# Nanobody swaps against a carboxymuconolactone decarboxylase family protein

The target is a carboxymuconolactone decarboxylase family protein from Alcaligenaceae.

Target sequence: MSTLNESEQKKIEALEANYHHVLGFVPDRIHSRITLGVQTAPEMTEGVEKLRAQLLEPAALDLKTSQLMAFGMLLMNLSQAAENHAVAALRAGASVEELQAVAGIAFVFRGIPAINLSGDAIAGALKKIG

Starting nanobody binder, numbered sequentially along the chain: EVQLVESGGGLVQTGGSLRLSCTASGSIFIFKLLGWYRQVPGTQYELVAGITDRGYTNYEDSVKGRFTISRDNAKNTLYLQMNSLKPEDTGMYYCAGYTGDDFSRSWGQGTQVTVSS

Predicted starting complex, target first:
């Protein structure tokens, strides 16, 4: 692991600003990936973060809608990241009722595991917001 | 481009208070996130406190309950009220804004906060 220089430190901060805006924090795995990427693959890392930010807040969808969709898709993947995107949806103005509705949609296509995960994800998100 | 200028730092004893100001050269409504960042000597830059366009605040765990971020949209100014200061709060403090599509930031000179024992 190489020591970060000032330019690299500022690049990491710039790339992480979207996570602070959307989630209110930077997940440890994201910080690790960005930190490694700035030193080892800076163009790819910047490209990934720029494209991700654009695709999650496109002109056609507001942030609330995008984050509710992300929550549902991550429930389908049974991903631990679902909680982070429940946080993001709440911060963008979604209600718990809207999150629960999205969980119901995921259940139709993925079954009980998705709705079980949603319970943990929504409860955890409410704890982080409160 | 909107420029941000920090002020209000200084030397203070443990337990004291400081209020940092960050004045924008234009409207702060363009920022999805405005934040105070610090570099404690020998460490990385970290977001100490942020405020979103919807009014949500983010605080680093070590400052929760002691620091309060706020903004005055009419004056295009961001504030950080720092209470119960500790020596570990010593560092250079920077104000920065995120517009949603700027992944290259310029950092100003910052304002030094020094907390003596």
């Amino acid at each position: 692991m190489s020591t970060l220089n000032e330019s690299e430190q500022k690049k990491i901060e710039a790339l992480e600003a979207n996570y602070h805006h959307v989630l209110g924090f930077v997940p440890d795995r994201i910080h690790s990936r960005i930190t490694l990427g700035v030193q080892t693959a800076p163009e790819m890392t910047e490209g990934v973060e720029k494209l991700r930010a654009q695709l999650l807040e496109p002109a056609a969808l507001d942030l609330k809608t995008s984050q509710l969709m992300a929550f549902g898709m991550l429930l389908m993947n049974l991903s631990q990241a679902a909680e982070n995107h429940a946080v993001a949806a709440l911060r963008a103005g979604a209600s718990v009722e809207e999150l629960q509705a999205v969980a119901g949609i995921a259940f139709v296509f993925r079954g009980i595991p998705a709705i079980n995960l949603s319970g943990d994800a929504i409860a955890g998100a409410l704890k982080k917001i409160g | 481009e909107v420029q941000l200028v920090e002020s209000g730092g200084g030397l203070v004893q443990t337990g004291g208070s400081l209020r940092l100001s960050c004045t924008a050269s234009g409207s702060i409504f363009i920022f999805k996130l405005l934040g105070w960042y610090r570099q404690v000597p020998g460490t990385q830059y970290e977001l100490v406190a942020g405020i979103t366009d919807r009014g949500y605040t983010n605080y680093e765990d070590s400052v929760k309950g002691r620091f309060t971020i706020s903004r005055d949209n009419a004056k295009n100014t961001l504030y950080l009220q720092m209470n119960s200061l500790k020596p570990e709060d010593t560092g250079m403090y920077y104000c920065a804004g995120y517009t949603g599509d700027d992944f290259s930031r310029s950092w100003g000179q910052g304002t030094q906060v020094t907390v003596s024992s």

All structures and effects of swaps described here come from computational prediction rather than measurement.

## Phe103Met and Arg105Leu

Problem: Is the target predicted to be bound less tightly after Phe103Met and Arg105Leu?

Solution: Yes, far less tightly. In the binder's CDR3 loop, Phe103 rests against target Leu15, Lys50 and Ala53, while Arg105 touches target Ala14 and forms a salt bridge with Glu13. The variant cannot be placed reliably, so contacts cannot assign blame. The starting design remains the current lead.

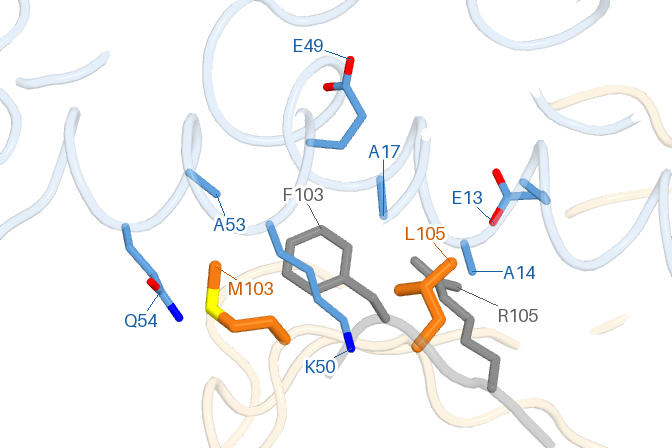
Phe103Met and Arg105Leu on the earlier pose, with old side chains gray, new ones orange, and target residues including Glu13 and Lys50 blue. These views use one predicted model apiece and draw its polar contacts as dashes; a bond that most other predictions lack is treated as absent in the text.

## Tyr56Phe and Tyr98Phe

Problem: With Tyr56Phe and Tyr98Phe, is predicted binding better, worse or the same as the current lead's?

Solution: Worse. Binder Tyr56 (CDR2) hydrogen-bonds to the target's Leu90 backbone, and binder Tyr98 (CDR3) to target Asn18. Phenylalanine lacks their hydroxyl, which may matter, but the variant's pose is uncertain.

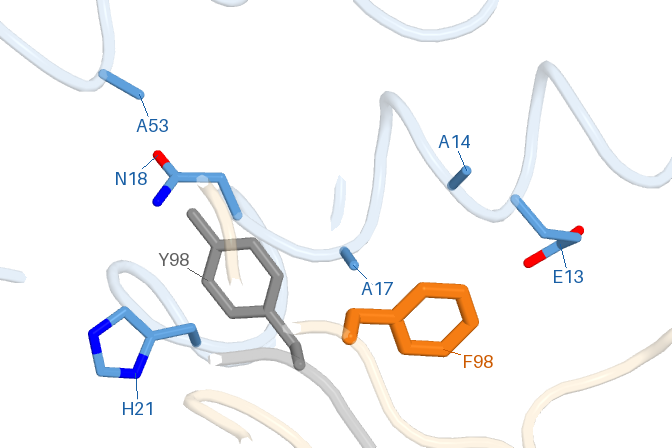
Tyr98Phe beside target Ala17, Asn18 and His21.

## Leu33Ala, Phe103Asn and Arg105Leu

Problem: Say whether combining Leu33Ala, Phe103Asn and Arg105Leu hurts or helps predicted binding.

Solution: It helps, and this variant becomes the current lead. In CDR1, Leu33's contact with target His20 and His21 nearly disappears. Binder Asn103 trades ring packing for a hydrogen bond to the target's Glu49 backbone, and Leu105 gives up the salt bridge to lie along target Glu13, Ala14 and Ala17. Arg105Leu also appears in the first variant, so its companions evidently matter.

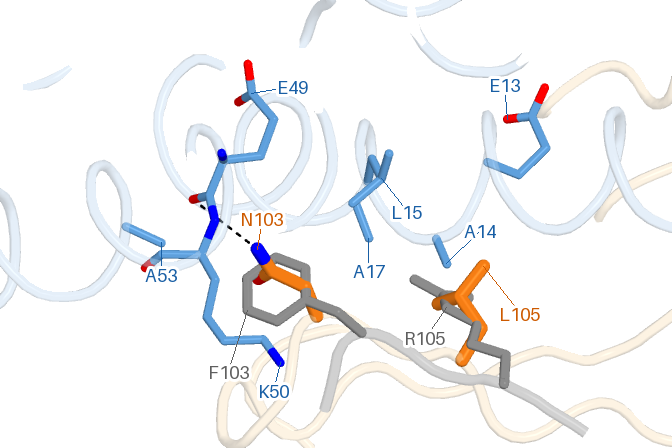
Phe103Asn and Arg105Leu beside target Glu13, Ala14, Ala17 and Glu49.

## Ala33Phe

Problem: What is the expected binding outcome of Ala33Phe?

Solution: Probably improved binding, and the swap joins the current lead. Alanine only grazes target His21, whereas phenylalanine lies against both His20 and His21. The ring plausibly fills space beside these helical histidines.

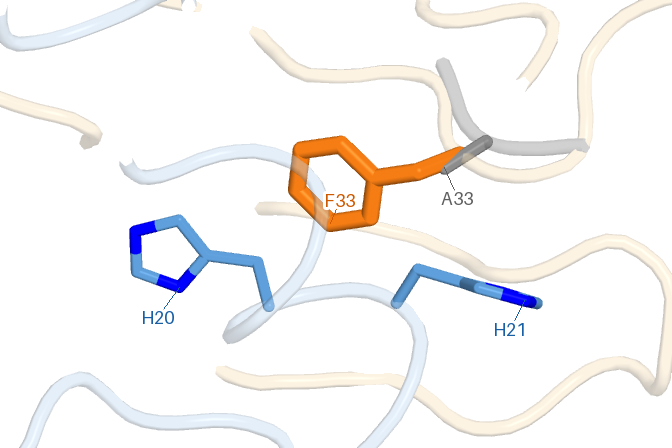
Ala33Phe beside target His20 and His21.

## Thr57Gln, Asn103Val and Leu105Tyr

Problem: How do Thr57Gln, Asn103Val and Leu105Tyr affect the modelled bound state?

Solution: They destabilise it. In the current lead, Asn103 hydrogen-bonds to the target's Glu46 backbone; valine packs nearby but loses that bond, a possible cause. Binder Tyr105 meets the same residues as leucine, and Gln57 (CDR2) loses a faint contact with target Arg91.

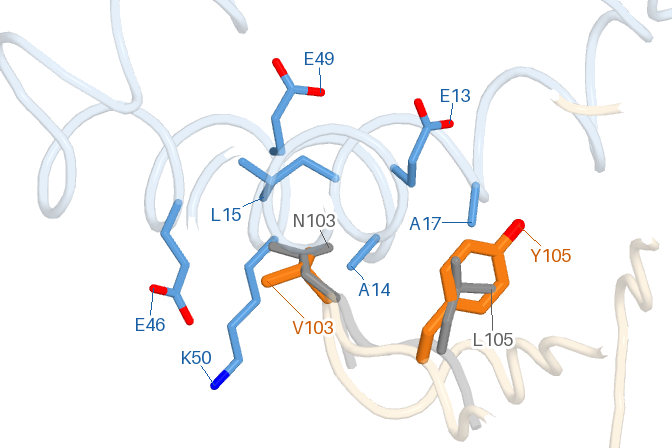
Asn103Val and Leu105Tyr beside target Glu13, Ala14, Glu46 and Glu49.

## Lys32Thr

Problem: Is a looser hold on the target expected after Lys32Thr?

Solution: Yes, looser. Threonine keeps this CDR1 position against target His21 but loses the salt bridge to target Glu57, suggesting that the charge pair contributes.

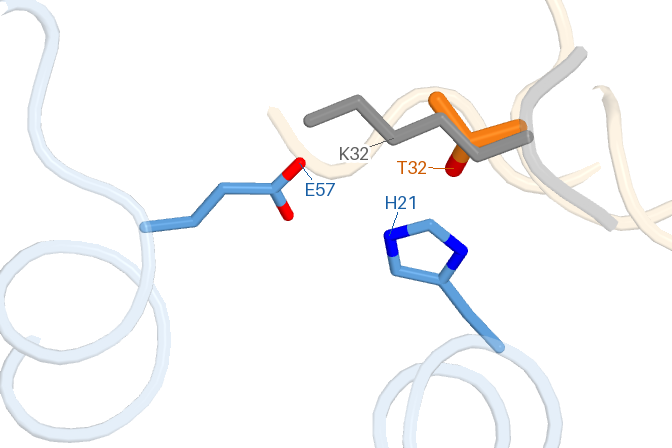
Lys32Thr beside target His21 and Glu57.

## Asn58Tyr

Problem: Is the Asn58Tyr variant predicted to bind better, worse or the same as the current lead?

Solution: Worse. Binder Asn58 (CDR2) only brushes target His20 and Gly24. Tyrosine settles against that histidine, but contacts elsewhere with target Glu6, His21 and Leu90 are lost. The larger ring may nudge the binder out of position.

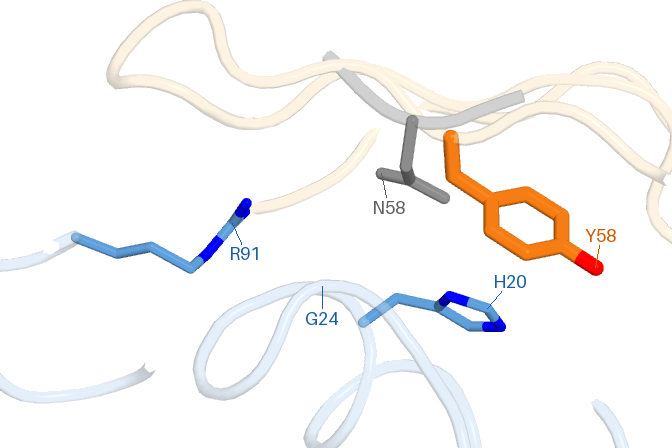
Asn58Tyr beside target His20, Gly24 and Arg91.

## Lys32Asn, Phe33Gln and Tyr56Gln

Problem: Say whether Lys32Asn, Phe33Gln and Tyr56Gln together hurt or help computed binding.

Solution: They hurt greatly. The swaps remove the charge paired with target Glu57 and the rings against target His20, His21 and Arg91. No dependable pose emerges, so the new contacts are unknown.

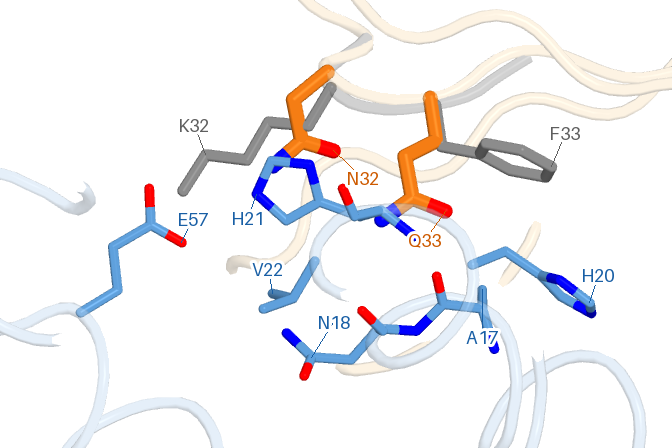
Lys32Asn and Phe33Gln on the earlier pose, beside target His20, His21 and Glu57.

## Phe33Tyr, Asn103Arg and Leu105Asp

Problem: What binding outcome is expected from Phe33Tyr, Asn103Arg and Leu105Asp?

Solution: Probably much diminished binding. Binder Tyr33 preserves the histidine contacts, but neither Arg103 nor Asp105 engages the target consistently. Aspartate plausibly suits leucine's site poorly, bringing negative charge toward target Glu13 and nonpolar Ala14 and Ala17.

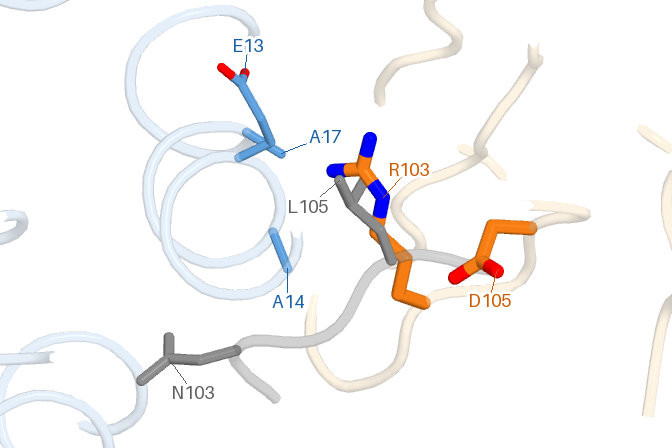
Asn103Arg and Leu105Asp beside target Glu13, Ala14 and Ala17, with the old binder laid onto the new pose.

## Tyr56His

Problem: How would you characterise the predicted impact of Tyr56His on the bound state?

Solution: It is essentially unaltered, and the current lead keeps tyrosine. Both rings lean on target Arg91, while the hydrogen bond moves from the target's Leu90 backbone to that of Arg91, apparently an even trade.

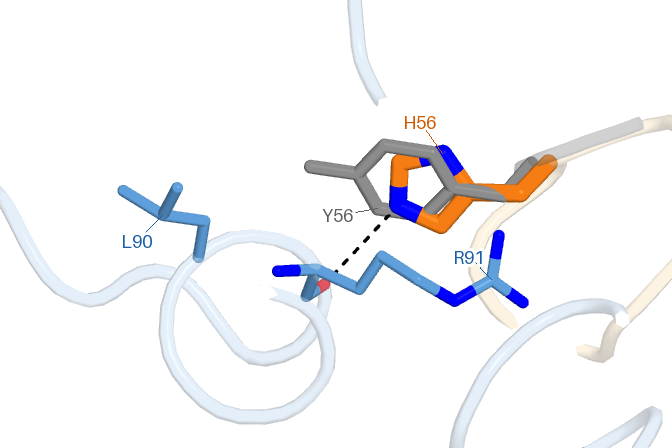
Tyr56His beside target Leu90 and Arg91.

## Phe33Trp and Leu105Asp

Problem: Will predicted binding be less tight after Phe33Trp and Leu105Asp?

Solution: Yes, far less tight. Tryptophan still covers target His20 and His21, but aspartate reaches only target Ala14, losing Glu13 and Ala17. Both Asp105 variants fare badly, which casts suspicion on that charge, although neither isolates it.

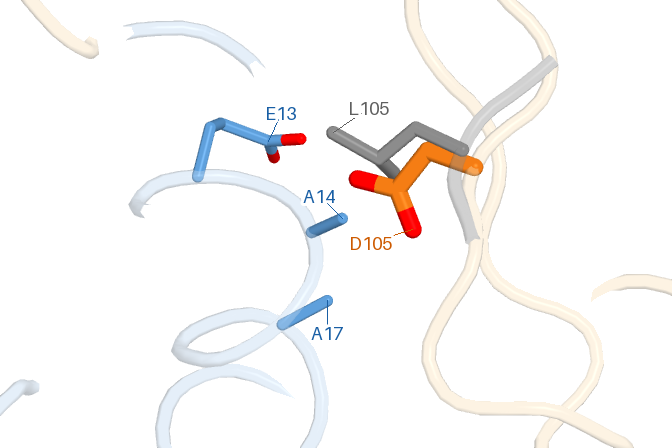
Leu105Asp beside target Glu13, Ala14 and Ala17.

## Arg54Leu, Asn58Ser and Leu105His

Problem: Do Arg54Leu, Asn58Ser and Leu105His leave modelled binding better, worse or the same?

Solution: Far worse. In CDR2, Arg54 rests on target Ala92, which leucine only skims, and Ser58 remains peripheral. Binder His105 keeps leucine's partners, but binder Trp107 loses target Glu13 and binder Tyr56 loses its hydrogen bond. No single swap can be blamed.

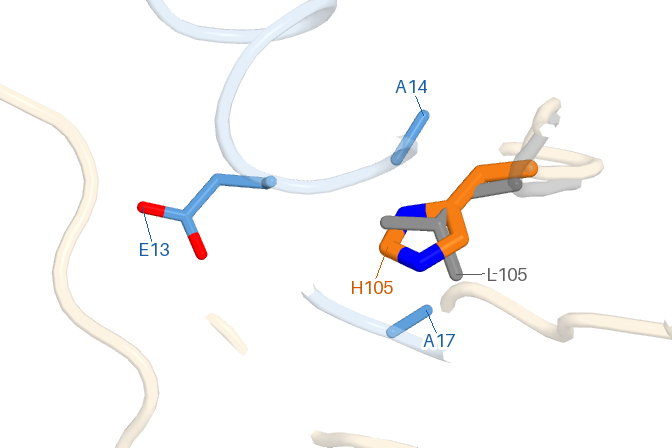
Leu105His beside target Glu13, Ala14 and Ala17.

## Tyr56Ala and Gly100Leu

Problem: Say whether Tyr56Ala with Gly100Leu is expected to hurt or help binding.

Solution: It helps, and both swaps enter the current lead. In CDR3, Gly100 has no lasting contact, whereas leucine reaches target Ala53 and Glu57. Binder Ala56 surrenders most of tyrosine's contact, but the backbones of binder Lys32, Thr57 and Asp101 gain hydrogen bonds to target His21, Arg91 and Gln54, respectively. Either swap may help the loops settle.

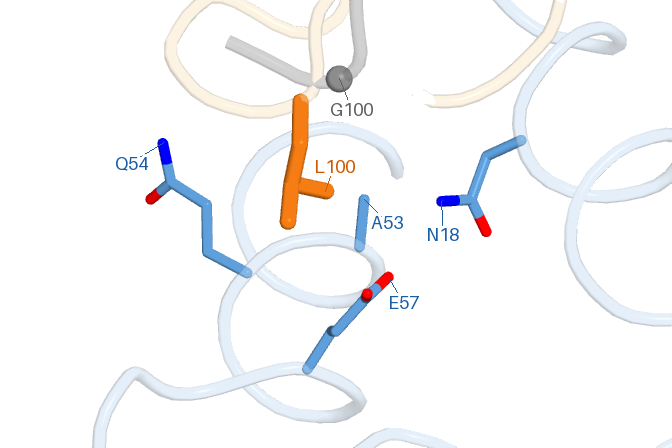
Gly100Leu beside target Ala53, Gln54 and Glu57.

## Lys32Asp and Arg54Asn

Problem: What is the expected effect on binding of Lys32Asp and Arg54Asn?

Solution: Probably diminished binding. Aspartate replaces the salt bridge to target Glu57 with a nearby like charge; as with Lys32Thr, losing that pairing is a likely cost. Binder Asn54 hydrogen-bonds to the target's Arg91 backbone but loses arginine's hold on target Ala92.

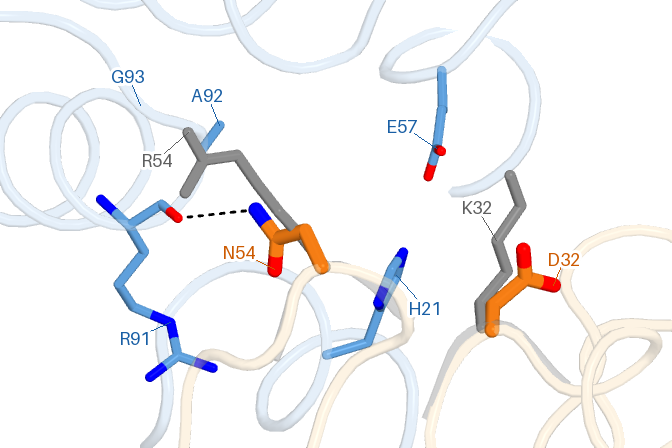
Lys32Asp and Arg54Asn beside target His21, Glu57, Arg91 and Ala92.

## Leu100His

Problem: How would you characterise the impact of Leu100His on the computed bound state?

Solution: It is about unaltered, so leucine stays. Histidine keeps contact with target Ala53 and Glu57, and the residue adds hydrogen bonds to target Gln54 and the Ala53 backbone. These may merely repay the cost of shedding water.

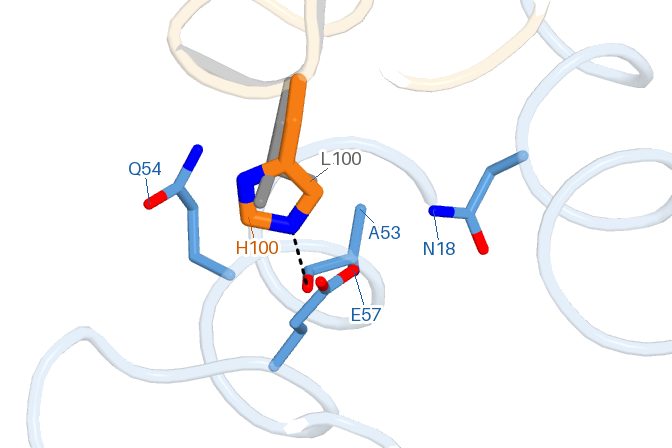
Leu100His beside target Ala53, Gln54 and Glu57.

## What this target wants from a binder

The best design carries Leu33Phe, Tyr56Ala, Gly100Leu, Phe103Asn and Arg105Leu, and its predicted binding is far better than the starting design's.

Final sequence: EVQLVESGGGLVQTGGSLRLSCTASGSIFIFKFLGWYRQVPGTQYELVAGITDRGATNYEDSVKGRFTISRDNAKNTLYLQMNSLKPEDTGMYYCAGYTLDDNSLSWGQGTQVTVSS

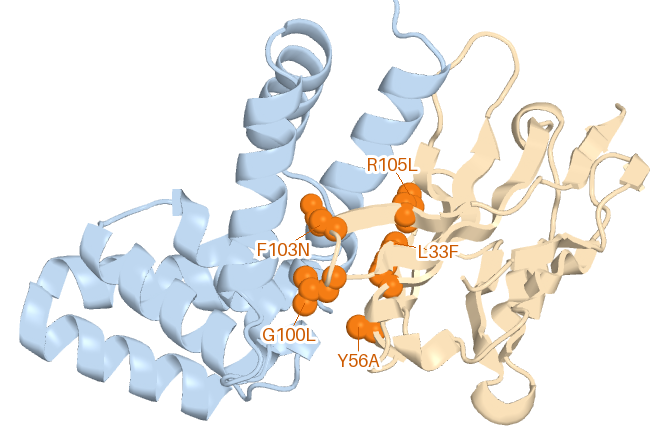
The final complex, with the target pale blue, the binder pale orange and changed side chains as orange spheres.

The predictions most clearly favor lysine at binder position 32, paired with target Glu57, and phenylalanine over alanine at 33, against target His20 and His21. Single swaps support both.

With less certainty, they favor leucine or histidine at binder position 100, asparagine at 103, leucine at 105 along the target's Glu13 to Ala17 helix, and arginine at 54. Position 56 tolerates histidine, or alanine alongside Leu100. Binder Tyr98 and framework residues including Tyr37, Tyr45 and Trp107 also line the interface, though none is tested alone.

The predictions disfavor losing the positive charge at binder position 32, placing a bulky tyrosine at 58 and, probably, putting aspartate at 105.